Target, a nuclease-related domain-containing protein from Paenibacillus: MDKNGKRLLELGSSYIVLHSQRVTAGGSSQVIEHLAIGPNGVFHIRTEGCAGIIRLATEGIQRGEEKGYEDVTGPLYRNEYVVKQKLRSKRLEADVVGLLCFVHPDCRLEGRMPVFTAVRADQLTEVIQSYKPKKLLSVAEVKEIASLMEAGSGRNTG

Starting antibody Fv, heavy chain then light chain: VH: QVQLLESGGKLVKPGGSLRLSCAASGFTFSRYDMIWIRQAPGKGLEWISYIDRSGDFKIYADSLMGRFTISRDNAKNSLYLQMNSLRTEDTAVYYCARGDPIEGLPGSFLYSLAHWGQGTLVTVSS VL: DIVMTQSPLSLPVTPGEPASISCRSSQSLQLDDDTNLLEWYLQKPGQSPQLLIYLASKRASGVPDRFSGSGSGTDFTLKISRVEAEDAGVYYCMQSRYSPRTFGGGTKVEIK

The predicted pose of the binder on its target:
């Protein structure tokens, strides 16, 4: 379990946290690194390990002295698609939120990404817990969504 | 110089199958995501399927999930749409289109449809 | 799915007069940086659709400056400052923020 996975345990009992889940929908499959499911939504989290100044823009991220921006959003869009398709298959409504989490202690984030939220690891649980949803989920809905993402896998124990 | 040419449209009976092709030229096919769009006679446009440049990730309109399969062969510069269990409401002109990146946006999943083929007519009728 | 509603359905226009087409989405197409993921397409009689406007307001390559797009969030407008005969056809808006992409029902511009 990586540093983000360990930090997500701090969310408390109202959240169900899943790791390394293969989610299949619409003829496509995506391994989602981390899912946190709670009363305020379904959060999918991707880890970035780079250090130094990270410049965030619409085009993507620019690391350190690199000349251009890298588009890092592909996996986040794929995560979002498969999660949303799973929810639709059961007629469940929930906020779906993509996070790019920088775990290196020496990283500094400058700017912002317009679609997905970039955060430092020390902000991760606060950003998740403070998110204001369009719809609150019941305990039963949180459990149903978590079960839906768990696609018959034993990988939750990983 | 970008050219997209659909083929394979014809008359088929309900319940039948049909495979459409889109031949690409004038650009590096393997660097672009590809899309199918259809238009029923006298009706509007309907986005129906997407495939990323690697061929690994595919998206379908909900109404078509399970009956249609998008694929590509980057070595042959070709995009395909396998259509099974055809219904009369699938009667349409089918267009392929190239997903063009938008300047100032990330290249993944954010595209415009600046290049379209001529279309191929599929008629589903008994 | 995001519903895109166009008005009017049909728009007869005399050459040289302005035209205005409305497109409304069931959810906001605006990103956090105020980018609006809305496009306009023209399908001339017997032709494939062609891109006119992207990002709600930017003209595609080769599109005359008589075409302009505006709006944000859920409400968008395409304007043609002086309609020419070759502008006849069906205009479609399309949202590109959400999967699946969805088109409006179309607006038929006819030259009187």

All the structures and binding outcomes discussed here came out of a model; none was measured. Residues were numbered sequentially along each chain.

The modelled site centred on a target helix carrying Thr73, Gly74, Tyr77, Arg78, Tyr81 and Val82, with Arg88 further along. Around it lay Ser28 on a strand and loop residues Thr58, Glu59, Asp71, Arg112, Pro114 and Val115. It therefore offered aromatic surface, two acids and several arginines. In the starting design, heavy-chain Phe57 (CDR-H2) packed against Ser28, Arg78, Tyr81 and Val82, while CDR-H3 covered Thr58, Asp71 and Tyr77. Heavy-chain Asp62 and light-chain Asp1 both formed salt bridges with target Arg88, and CDR-L1 reached Thr58, Pro114 and Val115.

### Trial 1: heavy-chain G107D + L110F

Both mutations fell in CDR-H3. Gly107 gave a backbone hydrogen bond to target Asp71, and Leu110 packed on target Tyr77. According to the prediction, the G107D + L110F mutant bound the target better than the starting design, so both mutations entered the baseline. Asp107 kept the backbone bond, while Phe110 only grazed Val115. Light-chain Asp32 gained a backbone hydrogen bond to Arg112, and heavy-chain Pro106 lost its packing on Thr73. These mixed changes did not clearly explain the gain, nor show which mutation mattered.

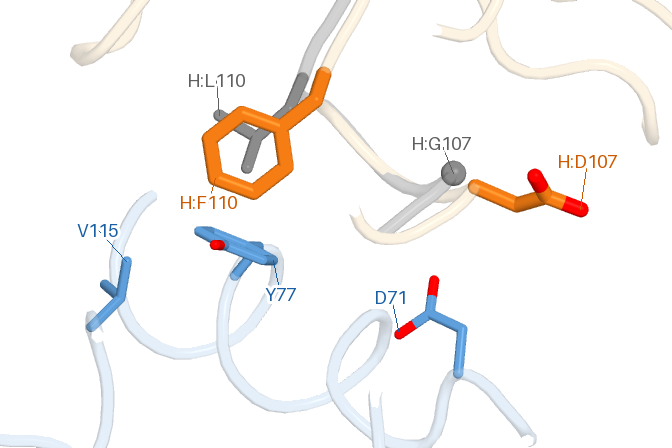
Heavy-chain G107D + L110F near target Asp71, Tyr77 and Val115, with old side chains gray, new ones orange and target residues blue. Each close-up shows one of several predicted models, with close polar atoms joined by dashes; a bond that most other predictions lack is treated as absent in the text.

### Trial 2: heavy-chain L105F

Leu105, in CDR-H3, made only light contact with target Thr58 and Glu59. L105F on the target: probable impairment, and a large one. The model could not place Phe105 reliably. The larger aromatic ring may simply have been too big for this spot.

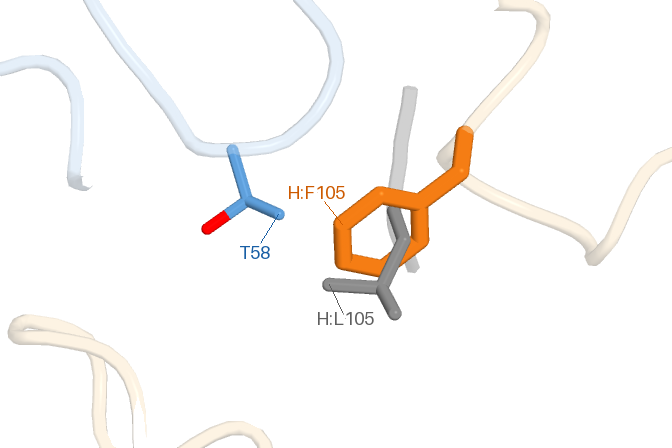
Heavy-chain L105F beside target Thr58.

### Trial 3: heavy-chain L105F + light-chain S99P

The same CDR-H3 mutation was paired with one in CDR-L3, where Ser99 lightly touched target Tyr81. With L105F + S99P, the association of this binder with the target was predicted to deteriorate. Yet Phe105 now packed on Thr58, Pro99 packed on Tyr81, and light-chain Asp33 packed on Pro114. The added contacts did not account for the loss, though the size of Phe105 remained a possible cause.

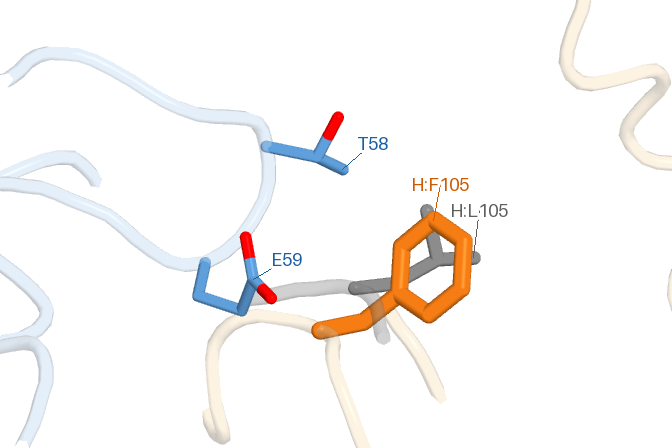
Heavy-chain L105F from the double mutant, near target Thr58 and Glu59.

### Trial 4: heavy-chain L105F + light-chain D32S

Here L105F was joined by a CDR-L1 mutation. Asp32 had packed on target Pro114 and made a backbone hydrogen bond to Arg112. According to the prediction, the L105F + D32S mutant bound the target much worse than the baseline. Neither new residue settled into a dependable position. Serine also removed a negative charge near Arg112, which may have contributed, but the pair did not separate the two effects.

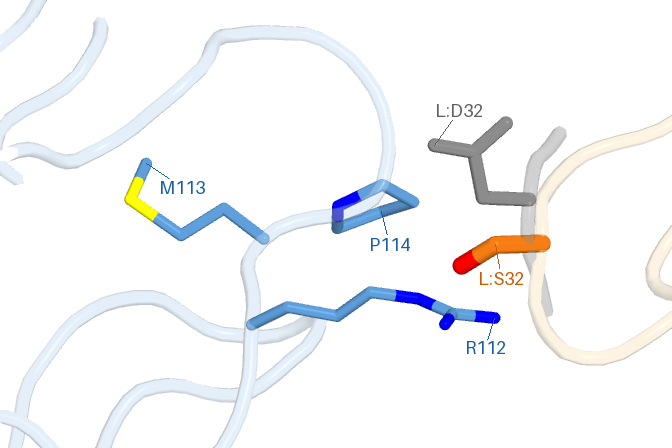
Light-chain D32S, laid onto the earlier design's pose, near target Arg112, Met113 and Pro114.

### Trial 5: light-chain Y98F

Tyr98, in CDR-L3, had no steady contact with the target. Y98F on the target: a probable wash. Phe98 made no steady contact either. The mutation removed a hydroxyl but kept the ring, and with the target out of reach that polar group probably had little to do there. The baseline kept Tyr98.

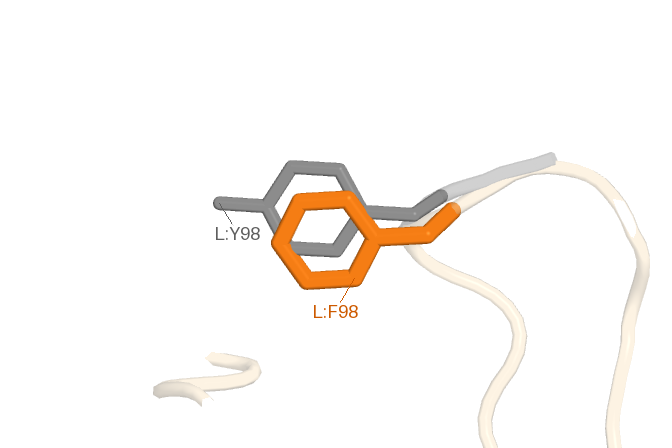
Light-chain Y98F, with no target residue close enough to be drawn.

### Trial 6: heavy-chain K58L + F110K

Lys58, in CDR-H2, gave a backbone hydrogen bond to target Ser28; Phe110, in CDR-H3, just brushed Val115. With K58L + F110K, the association of this binder with the target was expected to deteriorate. Leu58 preserved the backbone bond, and Lys110 packed on Tyr77. However, light-chain Asp32 lost its bond to Arg112, and heavy-chain Asp107 came close to the like-charged Asp71. That repulsion may have contributed, though neither mutation could be blamed alone.

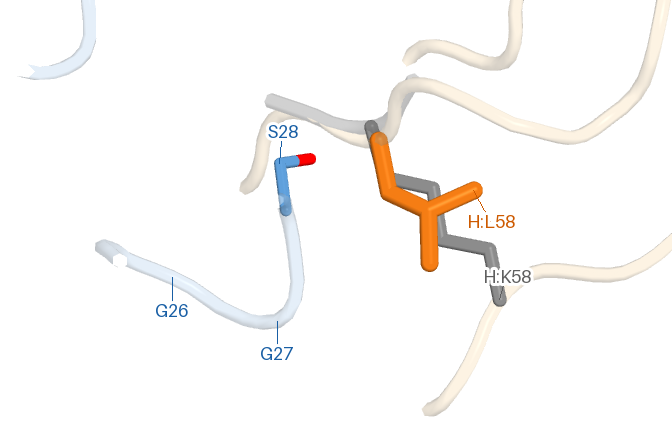
Heavy-chain K58L near target Gly26, Gly27 and Ser28.

### Trial 7: heavy-chain G104P

Gly104, in CDR-H3, skimmed target Thr58 and Glu59. According to the prediction, the G104P mutant bound the target worse than the baseline. Pro104 packed on Glu59, Leu105 packed on Thr58, and the Ser108 side chain bonded to the backbone of Gly74. Light-chain Asp32 also gained a backbone-to-backbone bond with Pro114, while Pro106 lost its packing on Glu59. More contact did not mean better predicted binding; perhaps the extra bulk was unwelcome where glycine had been.

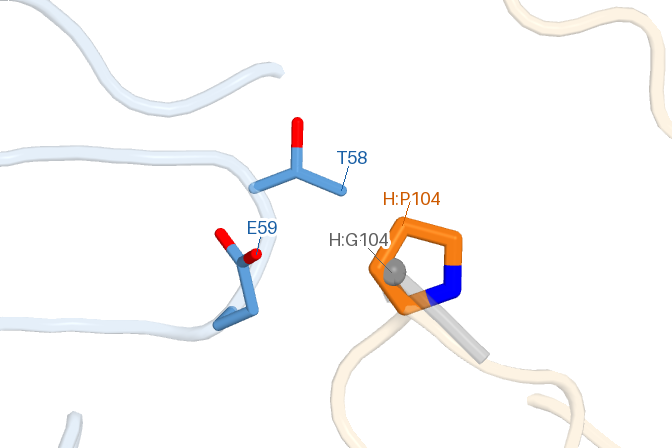
Heavy-chain G104P near target Thr58 and Glu59.

### Trial 8: heavy-chain F57D + K58Q

These neighbouring CDR-H2 mutations replaced Phe57, which packed on target Ser28, Arg78, Tyr81 and Val82, and Lys58, whose backbone bonded to Ser28. F57D + K58Q on the target: probable impairment, on a large scale. Neither new side chain could be positioned with confidence. A small, charged aspartate could not replace the broad nonpolar surface of phenylalanine, which is a plausible reason for the drop, although K58Q was not tested separately.

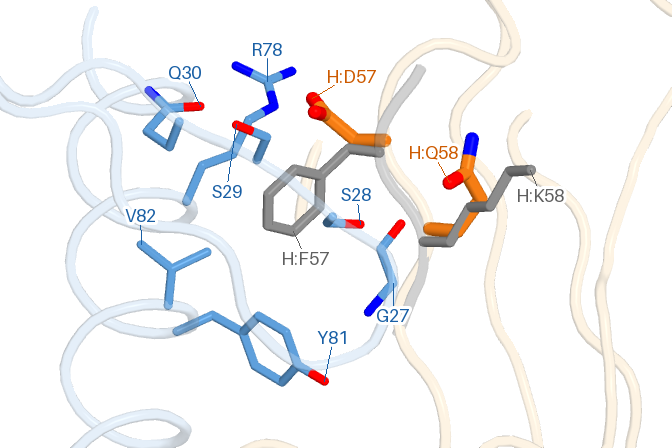
Heavy-chain F57D + K58Q, laid onto the earlier design's pose, near target Ser28, Arg78, Tyr81 and Val82.

### Trial 9: heavy-chain S108R

Ser108, in CDR-H3, bonded to target Asp71 through both its backbone and its side chain. With S108R, the association of this binder with the target was predicted to deteriorate sharply. Both bonds disappeared, and Arg108 ended up close to Arg78. The likely reason was a lost polar anchor combined with repulsion between two positive charges.

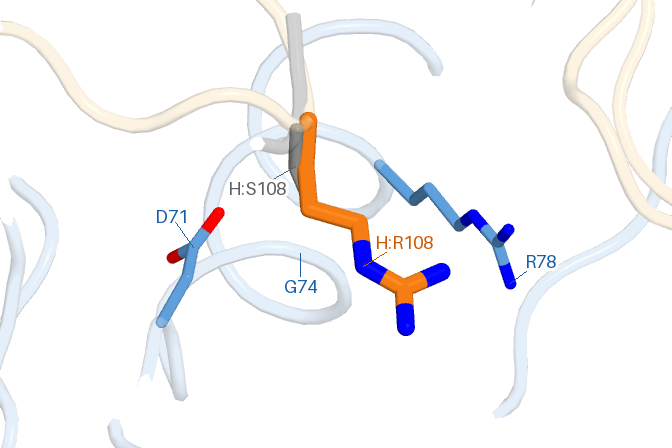
Heavy-chain S108R near target Asp71, Gly74 and Arg78.

### Trial 10: heavy-chain P106E + light-chain D32S

Pro106, in CDR-H3, packed on target Thr58, Glu59 and Asp71. Light-chain Asp32 again supplied its Pro114 packing and its backbone bond to Arg112. According to the prediction, the P106E + D32S mutant bound the target far worse than the baseline. The model gave no trustworthy placement for either replacement. Glu106 would have brought negative charge towards two target acids, a plausible penalty, but D32S may have added its own.

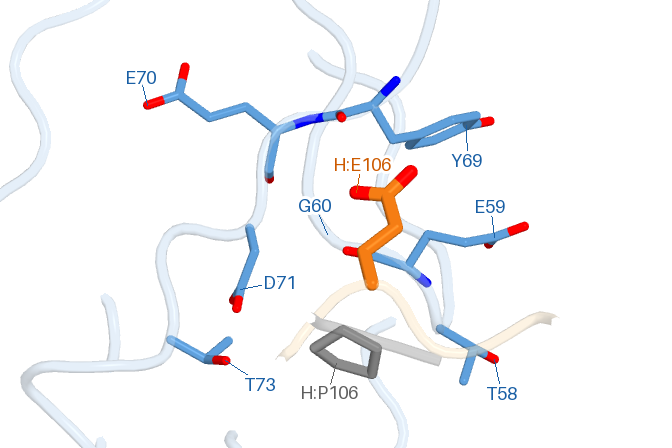
Heavy-chain P106E, laid onto the earlier design's pose, near target Thr58, Glu59 and Asp71.

### Trial 11: heavy-chain I59L + F110W

Ile59, in CDR-H2, packed on target Tyr81, and Phe110, in CDR-H3, lightly met Val115. I59L + F110W on the target: probable impairment, again large. Leu59 still packed on Tyr81, and Trp110 packed on both Tyr77 and Val115. On contacts alone the mutant looked as good or better, so the predicted loss went unexplained.

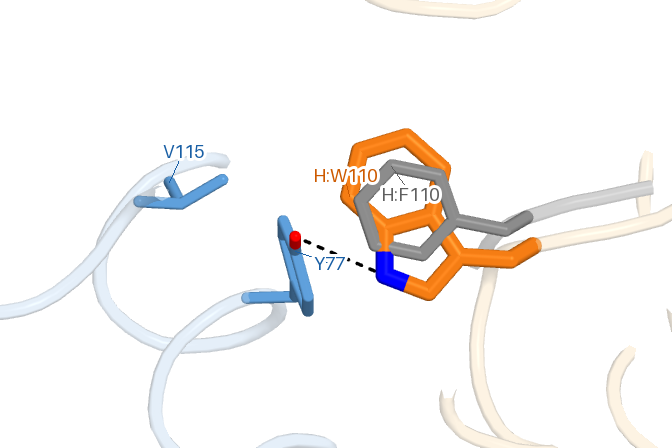
Heavy-chain F110W near target Tyr77 and Val115.

### Trial 12: light-chain S99W

This mutation returned to Ser99 in CDR-L3, which had little more than a light touch on target Tyr81. With S99W, the association of this binder with the target was predicted to improve, and Trp99 joined the baseline. It packed on Tyr81, while light-chain Asp33 gained packing on Pro114. In exchange, Pro106 lost contact with Glu59 and light-chain Asp32 lost its backbone bond to Arg112. The large aromatic side chain probably suited the aromatic surface of Tyr81.

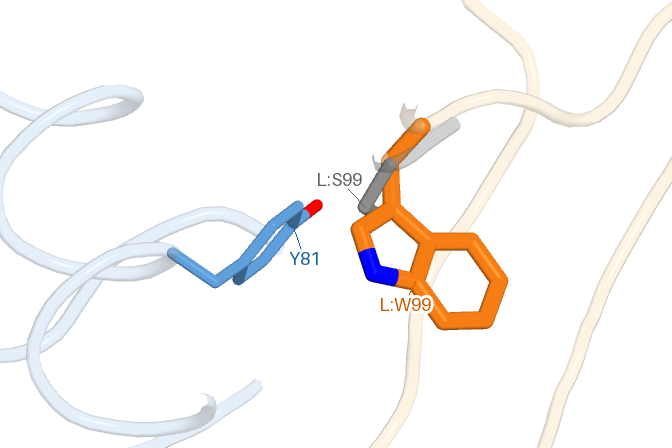
Light-chain S99W beside target Tyr81.

### Trial 13: heavy-chain P106G

In the updated baseline, Pro106 packed on target Thr58. According to the prediction, the P106G mutant bound the target far worse than the baseline. Gly106 made only slight contact with Asp71, and light-chain Asp33 packed on Thr58 instead. Loss of proline's nonpolar bulk was the likeliest reason.

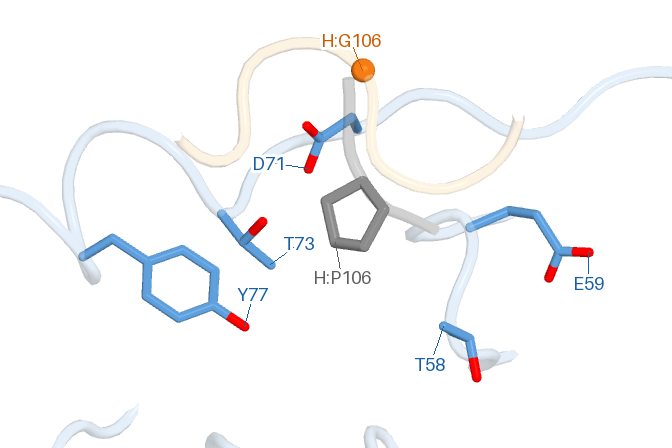
Heavy-chain P106G near target Thr58, Glu59 and Asp71.

### Trial 14: heavy-chain L105I + S108N

Leu105 lightly touched target Thr58 and Glu59, while Ser108 held Asp71 through backbone and side chain. L105I + S108N on the target: probable impairment, of a large order. Ile105 kept a faint contact with Thr58. Asn108 retained a side-chain bond to Asp71 but lost the backbone one, even as Pro106 gained packing on Asp71. Asparagine's larger size may have disturbed the close fit of serine, though L105I could have shared the cost.

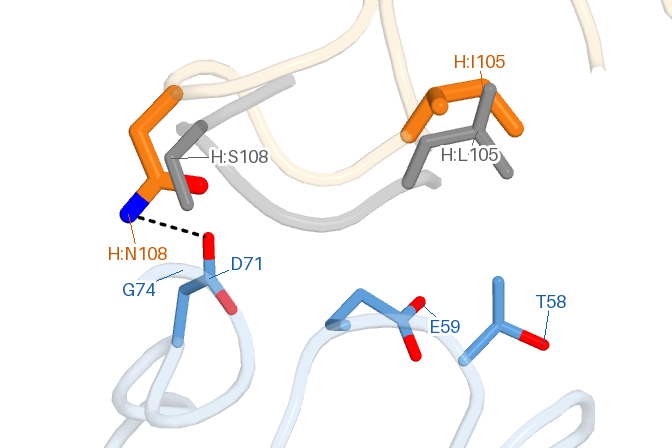
Heavy-chain L105I + S108N near target Thr58, Asp71 and Gly74.

### Trial 15: heavy-chain L105F + light-chain D32S

This pair was tried again, now with Trp99 present. Leu105 still made slight contact with target Thr58 and Glu59; Asp32 formed a salt bridge with Arg112 and packed on Pro114. With L105F + D32S, the association of this binder with the target was predicted to deteriorate. Phe105 packed on Thr58, Pro106 shifted its packing from Thr58 to Asp71, and the Ser32 side chain bonded to the Pro114 backbone. Uncharged serine could not replace the salt bridge, one probable contributor.

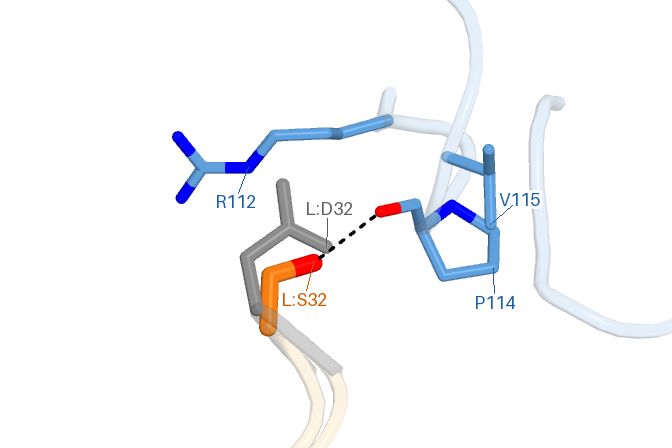
Light-chain D32S near target Arg112, Pro114 and Val115.

### Trial 16: heavy-chain I102L + light-chain N36S

Ile102 in CDR-H3 and Asn36 in CDR-L1 had no steady target contacts. According to the prediction, the I102L + N36S mutant bound the target no differently from the baseline, which stayed unchanged. The new residues made no steady contacts either. Nearby, light-chain Asp32 gave up Arg112 and Pro114 for a hydrogen bond to Thr58, and Asp33 lost its own bond to Thr58. Why those shifts carried no net predicted cost was unclear.

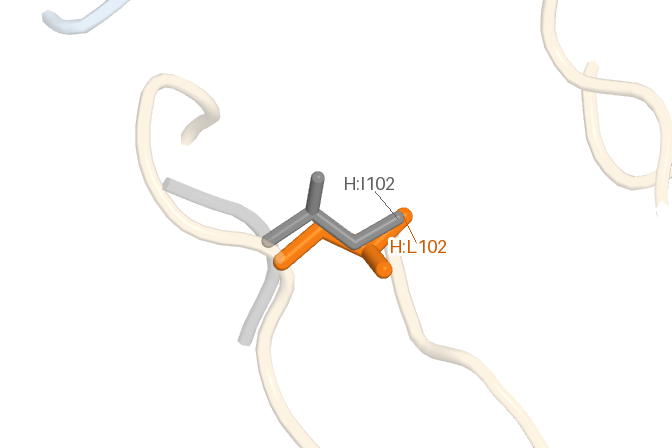
Heavy-chain I102L, with no target residue close enough to be drawn.

### Trial 17: heavy-chain G104D

Gly104 still only skimmed target Thr58 and Glu59. G104D on the target: probable impairment. Asp104 packed on Glu59, placing two negative charges close together, and light-chain Asp32 lost its salt bridge with Arg112. Heavy-chain Met65 gained packing on Gly26. Charge repulsion at Glu59 was the simplest explanation.

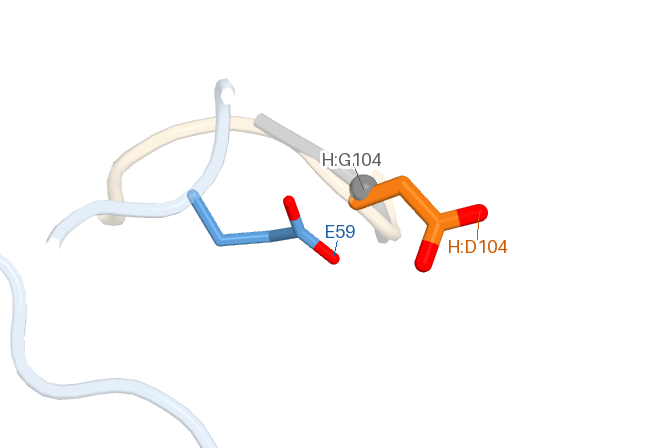
Heavy-chain G104D beside target Glu59.

### What this target wants

The best design carried heavy-chain G107D + L110F and light-chain S99W, and was predicted to bind far better than the start, with moderate confidence in its interface: VH: QVQLLESGGKLVKPGGSLRLSCAASGFTFSRYDMIWIRQAPGKGLEWISYIDRSGDFKIYADSLMGRFTISRDNAKNSLYLQMNSLRTEDTAVYYCARGDPIEGLPDSFFYSLAHWGQGTLVTVSS VL: DIVMTQSPLSLPVTPGEPASISCRSSQSLQLDDDTNLLEWYLQKPGQSPQLLIYLASKRASGVPDRFSGSGSGTDFTLKISRVEAEDAGVYYCMQSRYWPRTFGGGTKVEIK

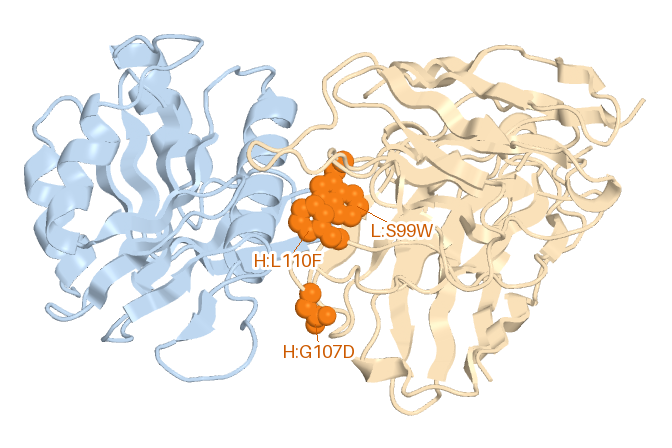
The whole final complex, with the target pale blue, the binder pale orange and the side chains changed from the start shown as orange spheres.

The predictions favored a nonpolar aromatic at heavy-chain 57, over Arg78, Tyr81 and Val82, and a large aromatic at light-chain 99, against Tyr81. Proline at 99 also packed there, but fared worse alongside L105F.

In CDR-H3, they favored glycine at 104, leucine at 105, proline at 106 and serine at 108. The evidence was firmest where single mutations failed: G104P, G104D, L105F, P106G and S108R. Asp107 and Phe110 were favored only as a pair, and Lys110 and Trp110 were tested only with partners.

Light-chain Asp32 suited Arg112, though D32S was never tested alone. The salt bridges to Arg88 were never challenged. Heavy-chain 58 seemed to matter mainly through its backbone, which still reached Ser28 in K58L.

The predictions advised against positive charge near Arg78, added acid near Glu59, and bulk at heavy-chain 104 or 105. Asp107 near Asp71 was a caution against making the charge rule absolute. Extra contacts alone were a poor guide: several mutants gained them and were still predicted to bind worse.